A nanobody against a Chloroflexota metallopeptidase family protein

The binder covers a surface where a helix runs beside a β-strand, bordered by loops and a second strand. The surface belongs to a metallopeptidase family protein from a Chloroflexota bacterium, and the sequence used may be one domain of it. All structures and binding effects described here are computed, and none is measured.

Target sequence: MDPLEEIERVEQLTEEALRGLPEPLRSAAQELLVTVSHKPGVDLYGEFYGLPKGIEGGLGEPPPEVTLYAATLLADFPDAEALRREVRRTLIHEIGHYLGLSEEDLHARGLE

Starting nanobody: EVQLVESGGGLVQAGGSLRLSCVASGIDYWPGLLAWYRQPPGNERDWVATIASLNAGYADSVKGRFTVSRDNAKNTLYLQMNSLEPEDTATYYCWDNRRRIWGQGTLVTVSS

A model of the two together, with the target as the first chain:
């Protein structure tokens, strides 16, 4: 598998998932940097880095970040529909960290 | 091994434009979060812009005037700076977030 092709496939799925997000997730995602990384050997599908919403960082610092890990996702989800669902689930989970929402909170609100 | 080299800085009058470049050597593919920071004379290094896979973020002071972009075929990160102001005077640095490496910087001086 070409690493560039793996990144591009997960990027397409991530873009699709972003367009389909309900509020408040869609607005929250616009406040974040969203990227796809190819990093073999990482035990994560995604990661959130930064301060939660409502906690202001210093001037001159970048926005919080969400990263999806293409190598891990493709290794665990070779089926196209399973991969699509897990990309969306991972994205929602990481945006949830920004919003200060737990997995339980997301589930209770019907956002997962 | 991987080295970042900025270029394109110089002296420009207020209202003018410059395009900065940052070339990565020693690598075949340069993905991930890439950023521009700047250090005004006598001040700390401030975030300017970050390009991610799916979007970009900008410091409030440069929104609408600066555009970050990348050319994957050339392993080059760009910063297009328009409507320059004397307050934009700084040494501009390229940052690779994944590798945590800086370039050497390129000086931009904006005269009134």

Numbering is sequential along each chain and follows no antibody scheme. In the starting model, the binder's CDR2 loop lies along target residues Leu32 to Val36 and reaches Glu11 and Thr14 on the helix. In CDR1, Tyr29 and Pro31 rest on target Leu4 and Ile7 respectively, while binder Leu33 meets target Thr35 and Glu65. Framework Trp47 covers the target loop from Gly60 to Pro63. Each candidate carries one edit to the best design so far, initially this starting nanobody, and is compared with it.

1. Put simply, Ala52Gly is predicted to make this binder stick to the target far less tightly. Ala52, in CDR2, only grazes target Leu33, Val34 and Thr35, yet with glycine the complex cannot be modelled reliably. Removing the methyl group may leave a small gap and loosen the backbone beside a run of hydrogen bonds. The edit is dropped.

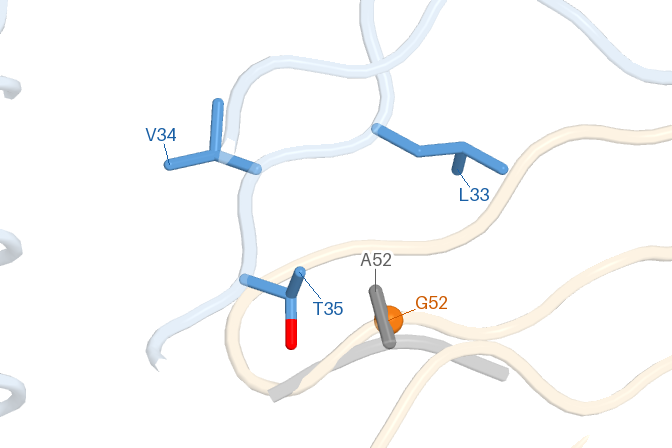
Ala52Gly beside target Leu33, Val34 and Thr35, with the old side chain in gray, the new one in orange and target residues in blue, as in all the close-ups. These views use one predicted model apiece and draw its polar contacts as dashes; the discussion ignores those that don't recur across predictions.

2. The Gly57Phe mutation compromises predicted affinity for the target. Gly57 of CDR2 makes only glancing contact with target Leu33, and the phenylalanine candidate finds no convincing placement. A large ring probably needs more room than this position offers, so glycine stays.

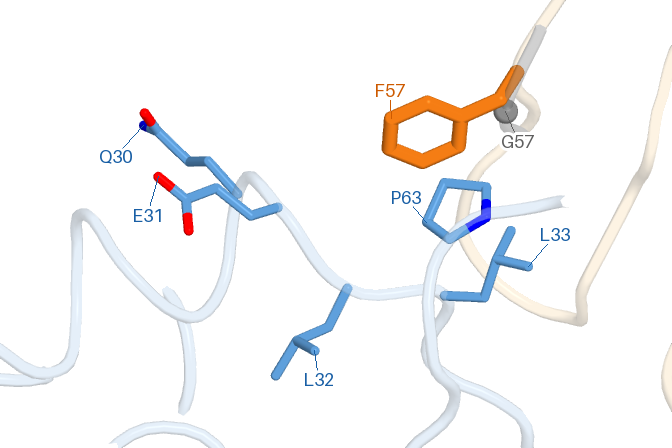
Gly57Phe with target Gln30 to Leu33 and Pro63.

3. If Ala56Pro is made, binding to the target is expected to be much poorer. Ala56 brushes target Leu33 from CDR2, and with proline the binding mode becomes uncertain. So light a contact hardly explains the loss. Proline restricts the backbone and removes its amide hydrogen, which may distort the loop. Alanine is retained.

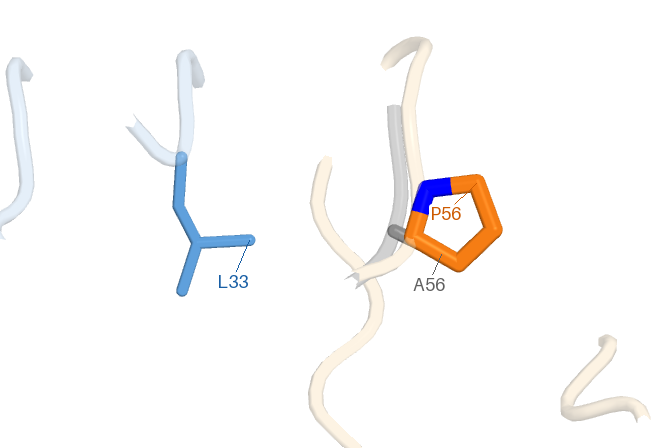
Ala56Pro near target Leu33, with the variant laid onto the earlier design's pose.

4. The Leu54Asp form of the binder grips the target far less tightly in the prediction. Leu54, in CDR2, lies against target Thr14 and Val34, and its backbone hydrogen bonds to that of Val34. Aspartate gives no dependable model. It likely fails by replacing hydrocarbon with a charge that is costly to bury, especially near target Glu11 and Glu15. The candidate is set aside.

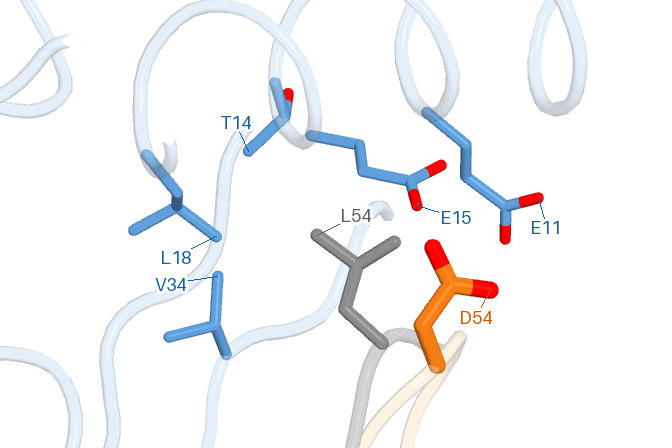
Leu54Asp laid onto the earlier design's pose, with target Glu11, Thr14, Glu15, Leu18 and Val34.

5. Ser53Asn makes the modelled binder stick to the target less tightly. Ser53 of CDR2 links the target's helix and strand: its side chain hydrogen bonds to Glu11, Thr35 and the backbone of Val36, while its own backbone bonds to Val34 and Thr35. The asparagine candidate has no clear docking position. Its amide is polar but longer than a hydroxyl, and presumably fits this spacing poorly. Serine stays.

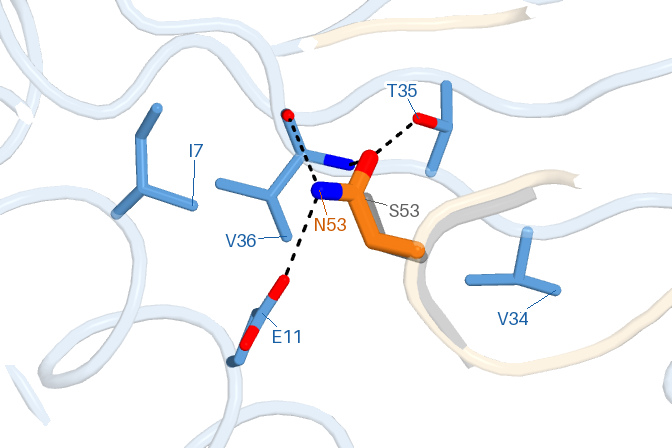
Ser53Asn among target Ile7, Glu11, Val34, Thr35 and Val36.

6. The Ser53Ala mutation severely compromises computed affinity, and the complex no longer takes a well-defined form. Alanine is serine without its hydroxyl, so crowding is an unlikely cause. The more natural reading is that the hydrogen bonds made by that hydroxyl help to seat CDR2. The edit is not kept.

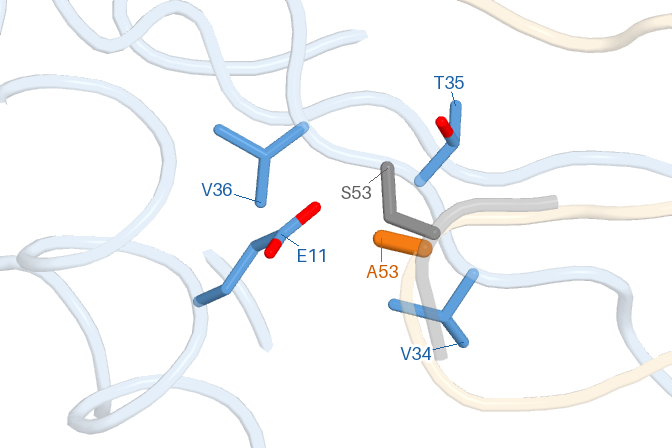
Ser53Ala with target Glu11, Val34, Thr35 and Val36.

7. If Leu54Tyr is made, predicted binding is much poorer. Where leucine sits against target Thr14 and Val34, tyrosine yields no trustworthy arrangement to inspect. One possibility is that its polar hydroxyl is poorly accommodated in this largely nonpolar spot. The starting nanobody remains the best design so far.

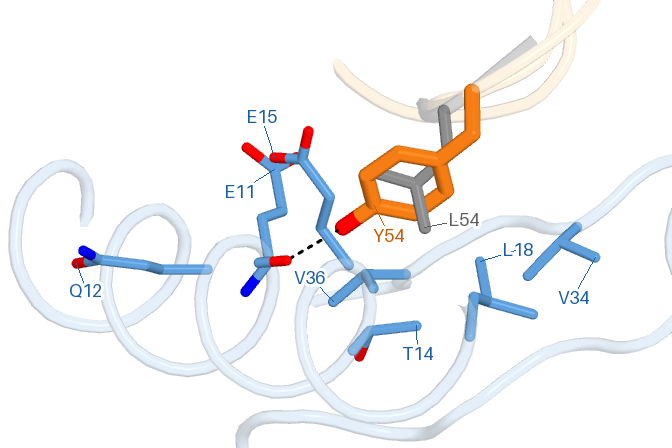
Leu54Tyr with target Glu11, Thr14, Glu15, Leu18, Val34 and Val36.

8. The Asn55Leu form of the binder is expected to grip the target far less tightly. The side chain of Asn55, in CDR2, hydrogen bonds to the backbone of target Leu32 and Val34. Leucine is similar in size but cannot make those bonds, which probably explains why the model fails to settle on a placement. Asparagine is retained.

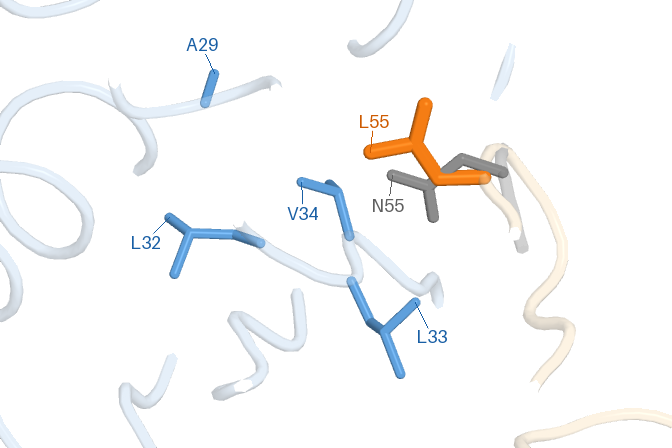
Asn55Leu beside target Ala29, Leu32, Leu33 and Val34.

9. Asn55Phe is predicted to make the binder stick much less tightly, and its position on the target is left unresolved. The neighboring target residues have hydrophobic side chains, but what Asn55 binds is their polar backbone. A ring would likely cover those groups without satisfying them. This edit is also dropped.

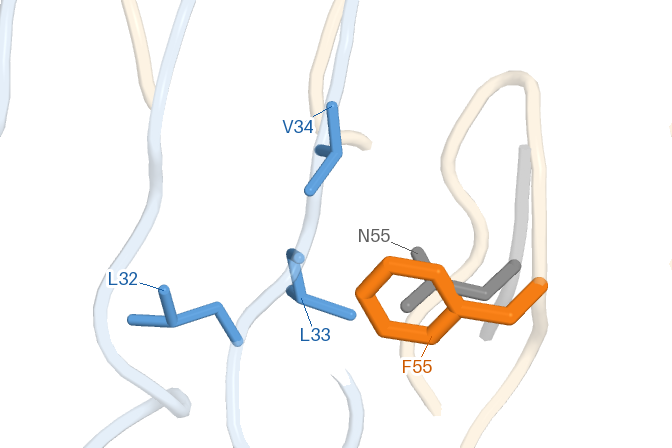
Asn55Phe beside target Leu32, Leu33 and Val34.

10. The Leu54Phe mutation boosts predicted affinity for the target. Phenylalanine keeps leucine's contacts with target Thr14 and Val34 and extends to Glu11, Glu15, Leu18 and Val36. In this model, the backbone hydrogen bonds from binder residue 54 to target Val34 and from binder Trp47 to target Gly60 are lost, as is the packing of binder Ser53 on target Glu11. Filling the space between helix and strand with a nonpolar ring appears to outweigh these losses. This candidate becomes the best design so far.

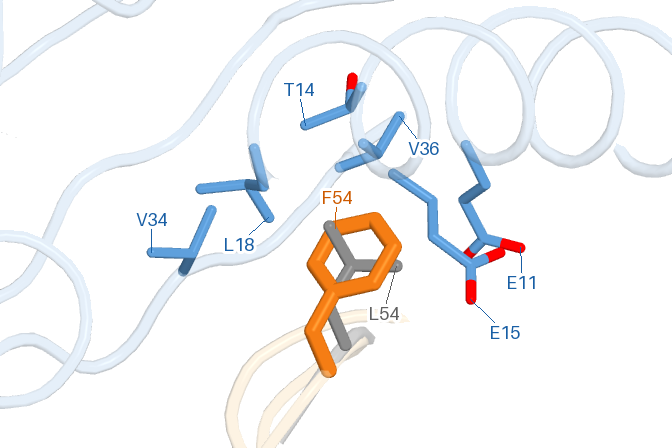
Leu54Phe among target Glu11, Thr14, Glu15, Leu18, Val34 and Val36.

11. If Arg98Thr is made, binding is predicted to be better. Position 98 lies in CDR3, and both arginine and threonine only skim target Ser37 and Lys39, so the contacts do not explain the gain. Removing a positive charge near Lys39 may relieve repulsion. The edit is carried forward, giving Leu54Phe + Arg98Thr.

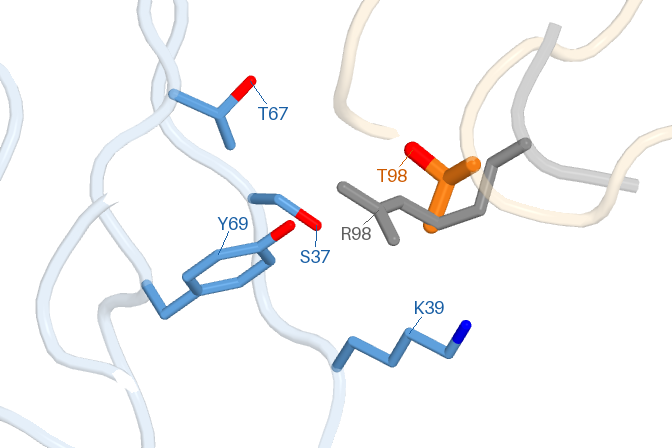
Arg98Thr with target Ser37, Lys39, Thr67 and Tyr69.

12. The Gly57Ser form of the binder grips the target about as tightly in the model. Glycine's faint contact with target Leu33 gives way to serine resting against target Pro63. Together with candidate 2, this suggests room for a small side chain, though little to gain from one. Glycine is kept.

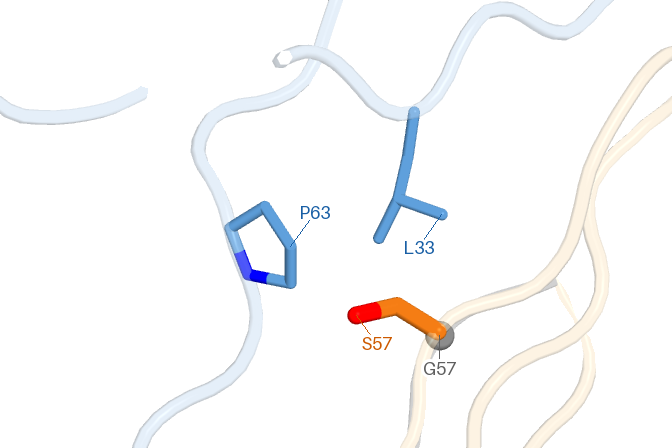
Gly57Ser between target Leu33 and Pro63.

13. Phe54Tyr is expected to make the binder stick far less tightly. Tyrosine touches the same target residues as phenylalanine and adds a hydrogen bond to the backbone of Glu11. Elsewhere, binder Pro31 loses contact with target Ile7, and the backbone of binder Ser53 loses its bond to target Thr35. Accommodating the hydroxyl may shift the binder at a cost that the new bond cannot repay. Because the two side chains differ only by that group, it is the likely liability in candidate 7 too. Phenylalanine stays.

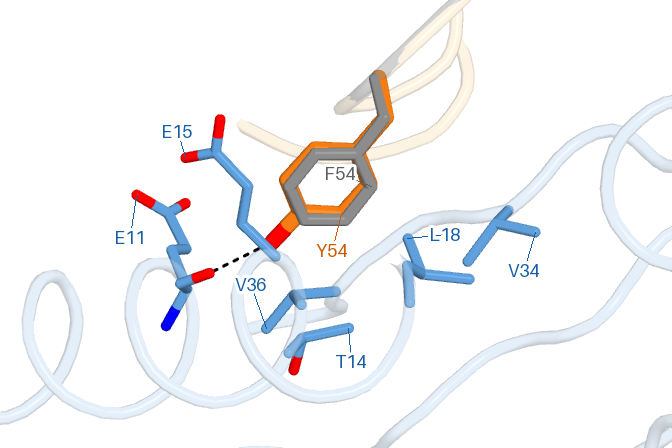
Phe54Tyr among target Glu11, Thr14, Glu15, Leu18, Val34 and Val36.

14. The Asn55Trp mutation sharply reduces computed affinity. In the best design so far, Asn55 hydrogen bonds to the backbone of target Leu32 and lies against target Leu33. With tryptophan, no credible complex emerges. Its ring nitrogen can donate a hydrogen bond, but the bulky indole probably cannot present it as a compact amide does. The candidate is discarded.

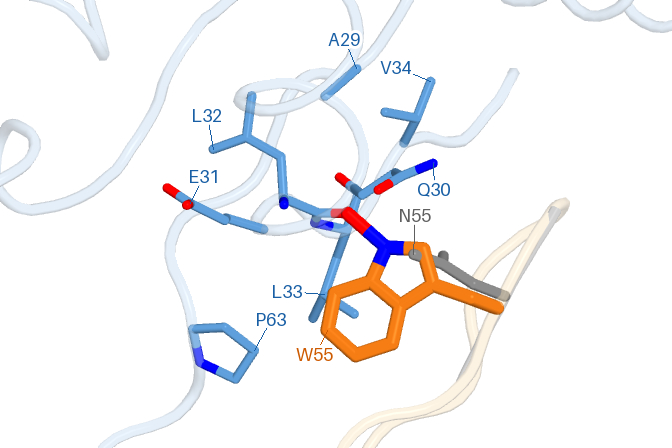
Asn55Trp with target Ala29 to Val34 and Pro63.

15. If Ser53Tyr is made, modelled binding is much poorer, and the binder has no reliable seat on the target. Tyrosine has a hydroxyl, but carries it at the far end of a ring. It presumably overshoots serine's partners, target Glu11, Thr35 and Val36, and crowds the site. Serine is retained.

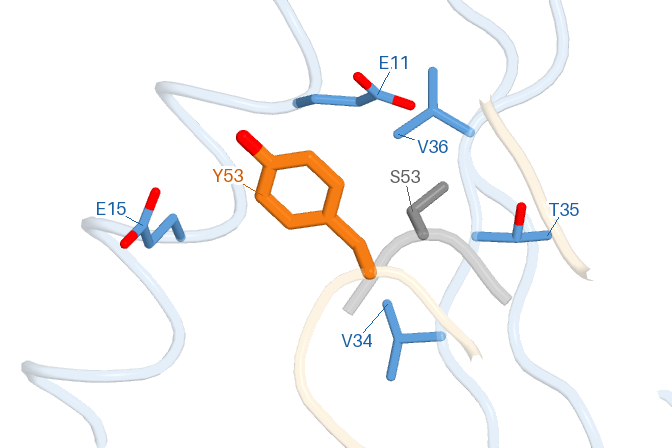
Ser53Tyr with target Glu11, Glu15, Val34, Thr35 and Val36.

16. The Ser53Thr form is predicted to grip the target about as tightly. Threonine still lies against target Glu11 and Thr35 but no longer hydrogen bonds to either, while the bonds to the backbone of Val34 and Val36 survive. Of the replacements tried here, only threonine holds a hydroxyl as close to the backbone as serine does. This suggests that such a hydroxyl, able to reach Val36, is the feature that matters. With no clear gain, serine stays.

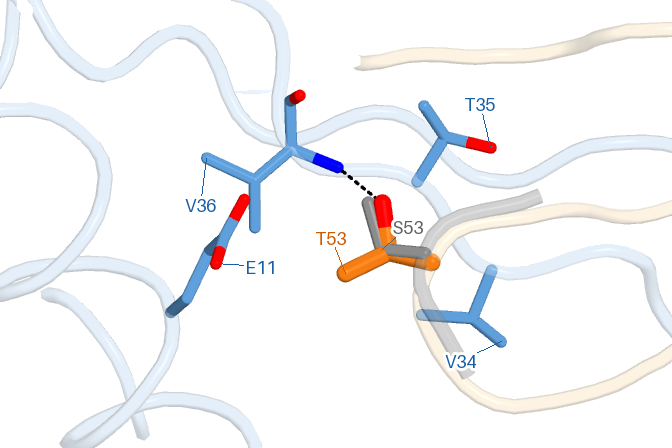
Ser53Thr with target Glu11, Val34, Thr35 and Val36.

17. Put simply, Thr98Glu is predicted to make this binder stick to the target more tightly. Threonine makes only marginal contact with target Ser37 and Lys39, whereas glutamate hydrogen bonds to Ser37 and lies against Lys39. The progression from positive arginine through neutral threonine to negative glutamate is consistent with a favorable charge effect near the lysine, although the model shows no salt bridge. The edit is kept.

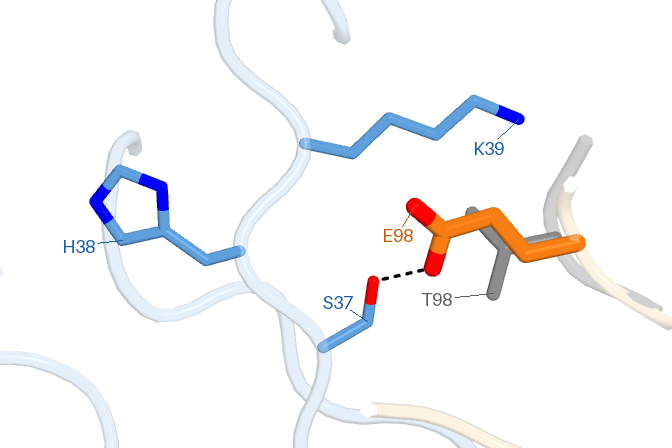
Thr98Glu beside target Ser37, His38 and Lys39.

The best design overall is Leu54Phe + Arg98Glu relative to the start. It is predicted to bind far better than the starting nanobody, and its interface is modelled with confidence.

Final sequence: EVQLVESGGGLVQAGGSLRLSCVASGIDYWPGLLAWYRQPPGNERDWVATIASFNAGYADSVKGRFTVSRDNAKNTLYLQMNSLEPEDTATYYCWDNERRIWGQGTLVTVSS

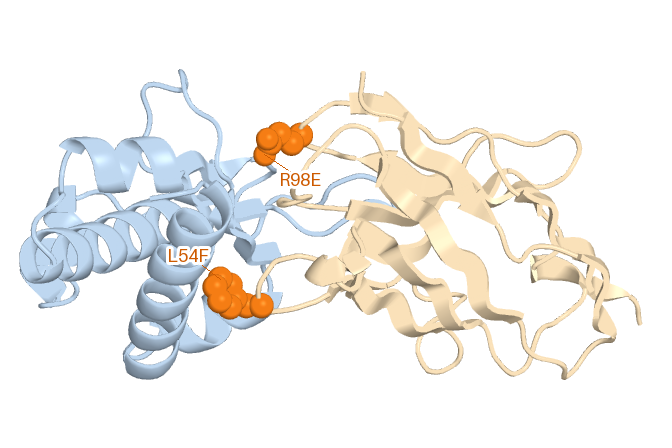
The final complex, with the target in pale blue, the binder in pale orange and the side chains that differ from the start as orange spheres.

The predictions favor a binder whose CDR2 follows the target strand closely, with positions 53 to 55 carrying the interface. Position 53 calls for a short hydroxyl side chain, serine or threonine, that reaches the backbone of target Val36. Position 54 does best with phenylalanine between the helix and target Val34, and in the final model its backbone again bonds to that valine. Position 55 favors asparagine, whose amide meets the backbone of target Leu32 and Val34. In CDR3, glutamate at 98 suits target Ser37 and Lys39. Around this core, binder Tyr29, Pro31, Leu33, Trp47 and Thr50 add contacts, although their importance is untested.

The predictions disfavor aspartate or tyrosine at 54, hydrophobic replacements at 55, and either losing the hydroxyl or lengthening the side chain at 53. They also argue against a positive charge at 98. Even the lightly touching positions appear constrained: alanine is preferred to glycine at 52 and to proline at 56, and position 57 is best kept small.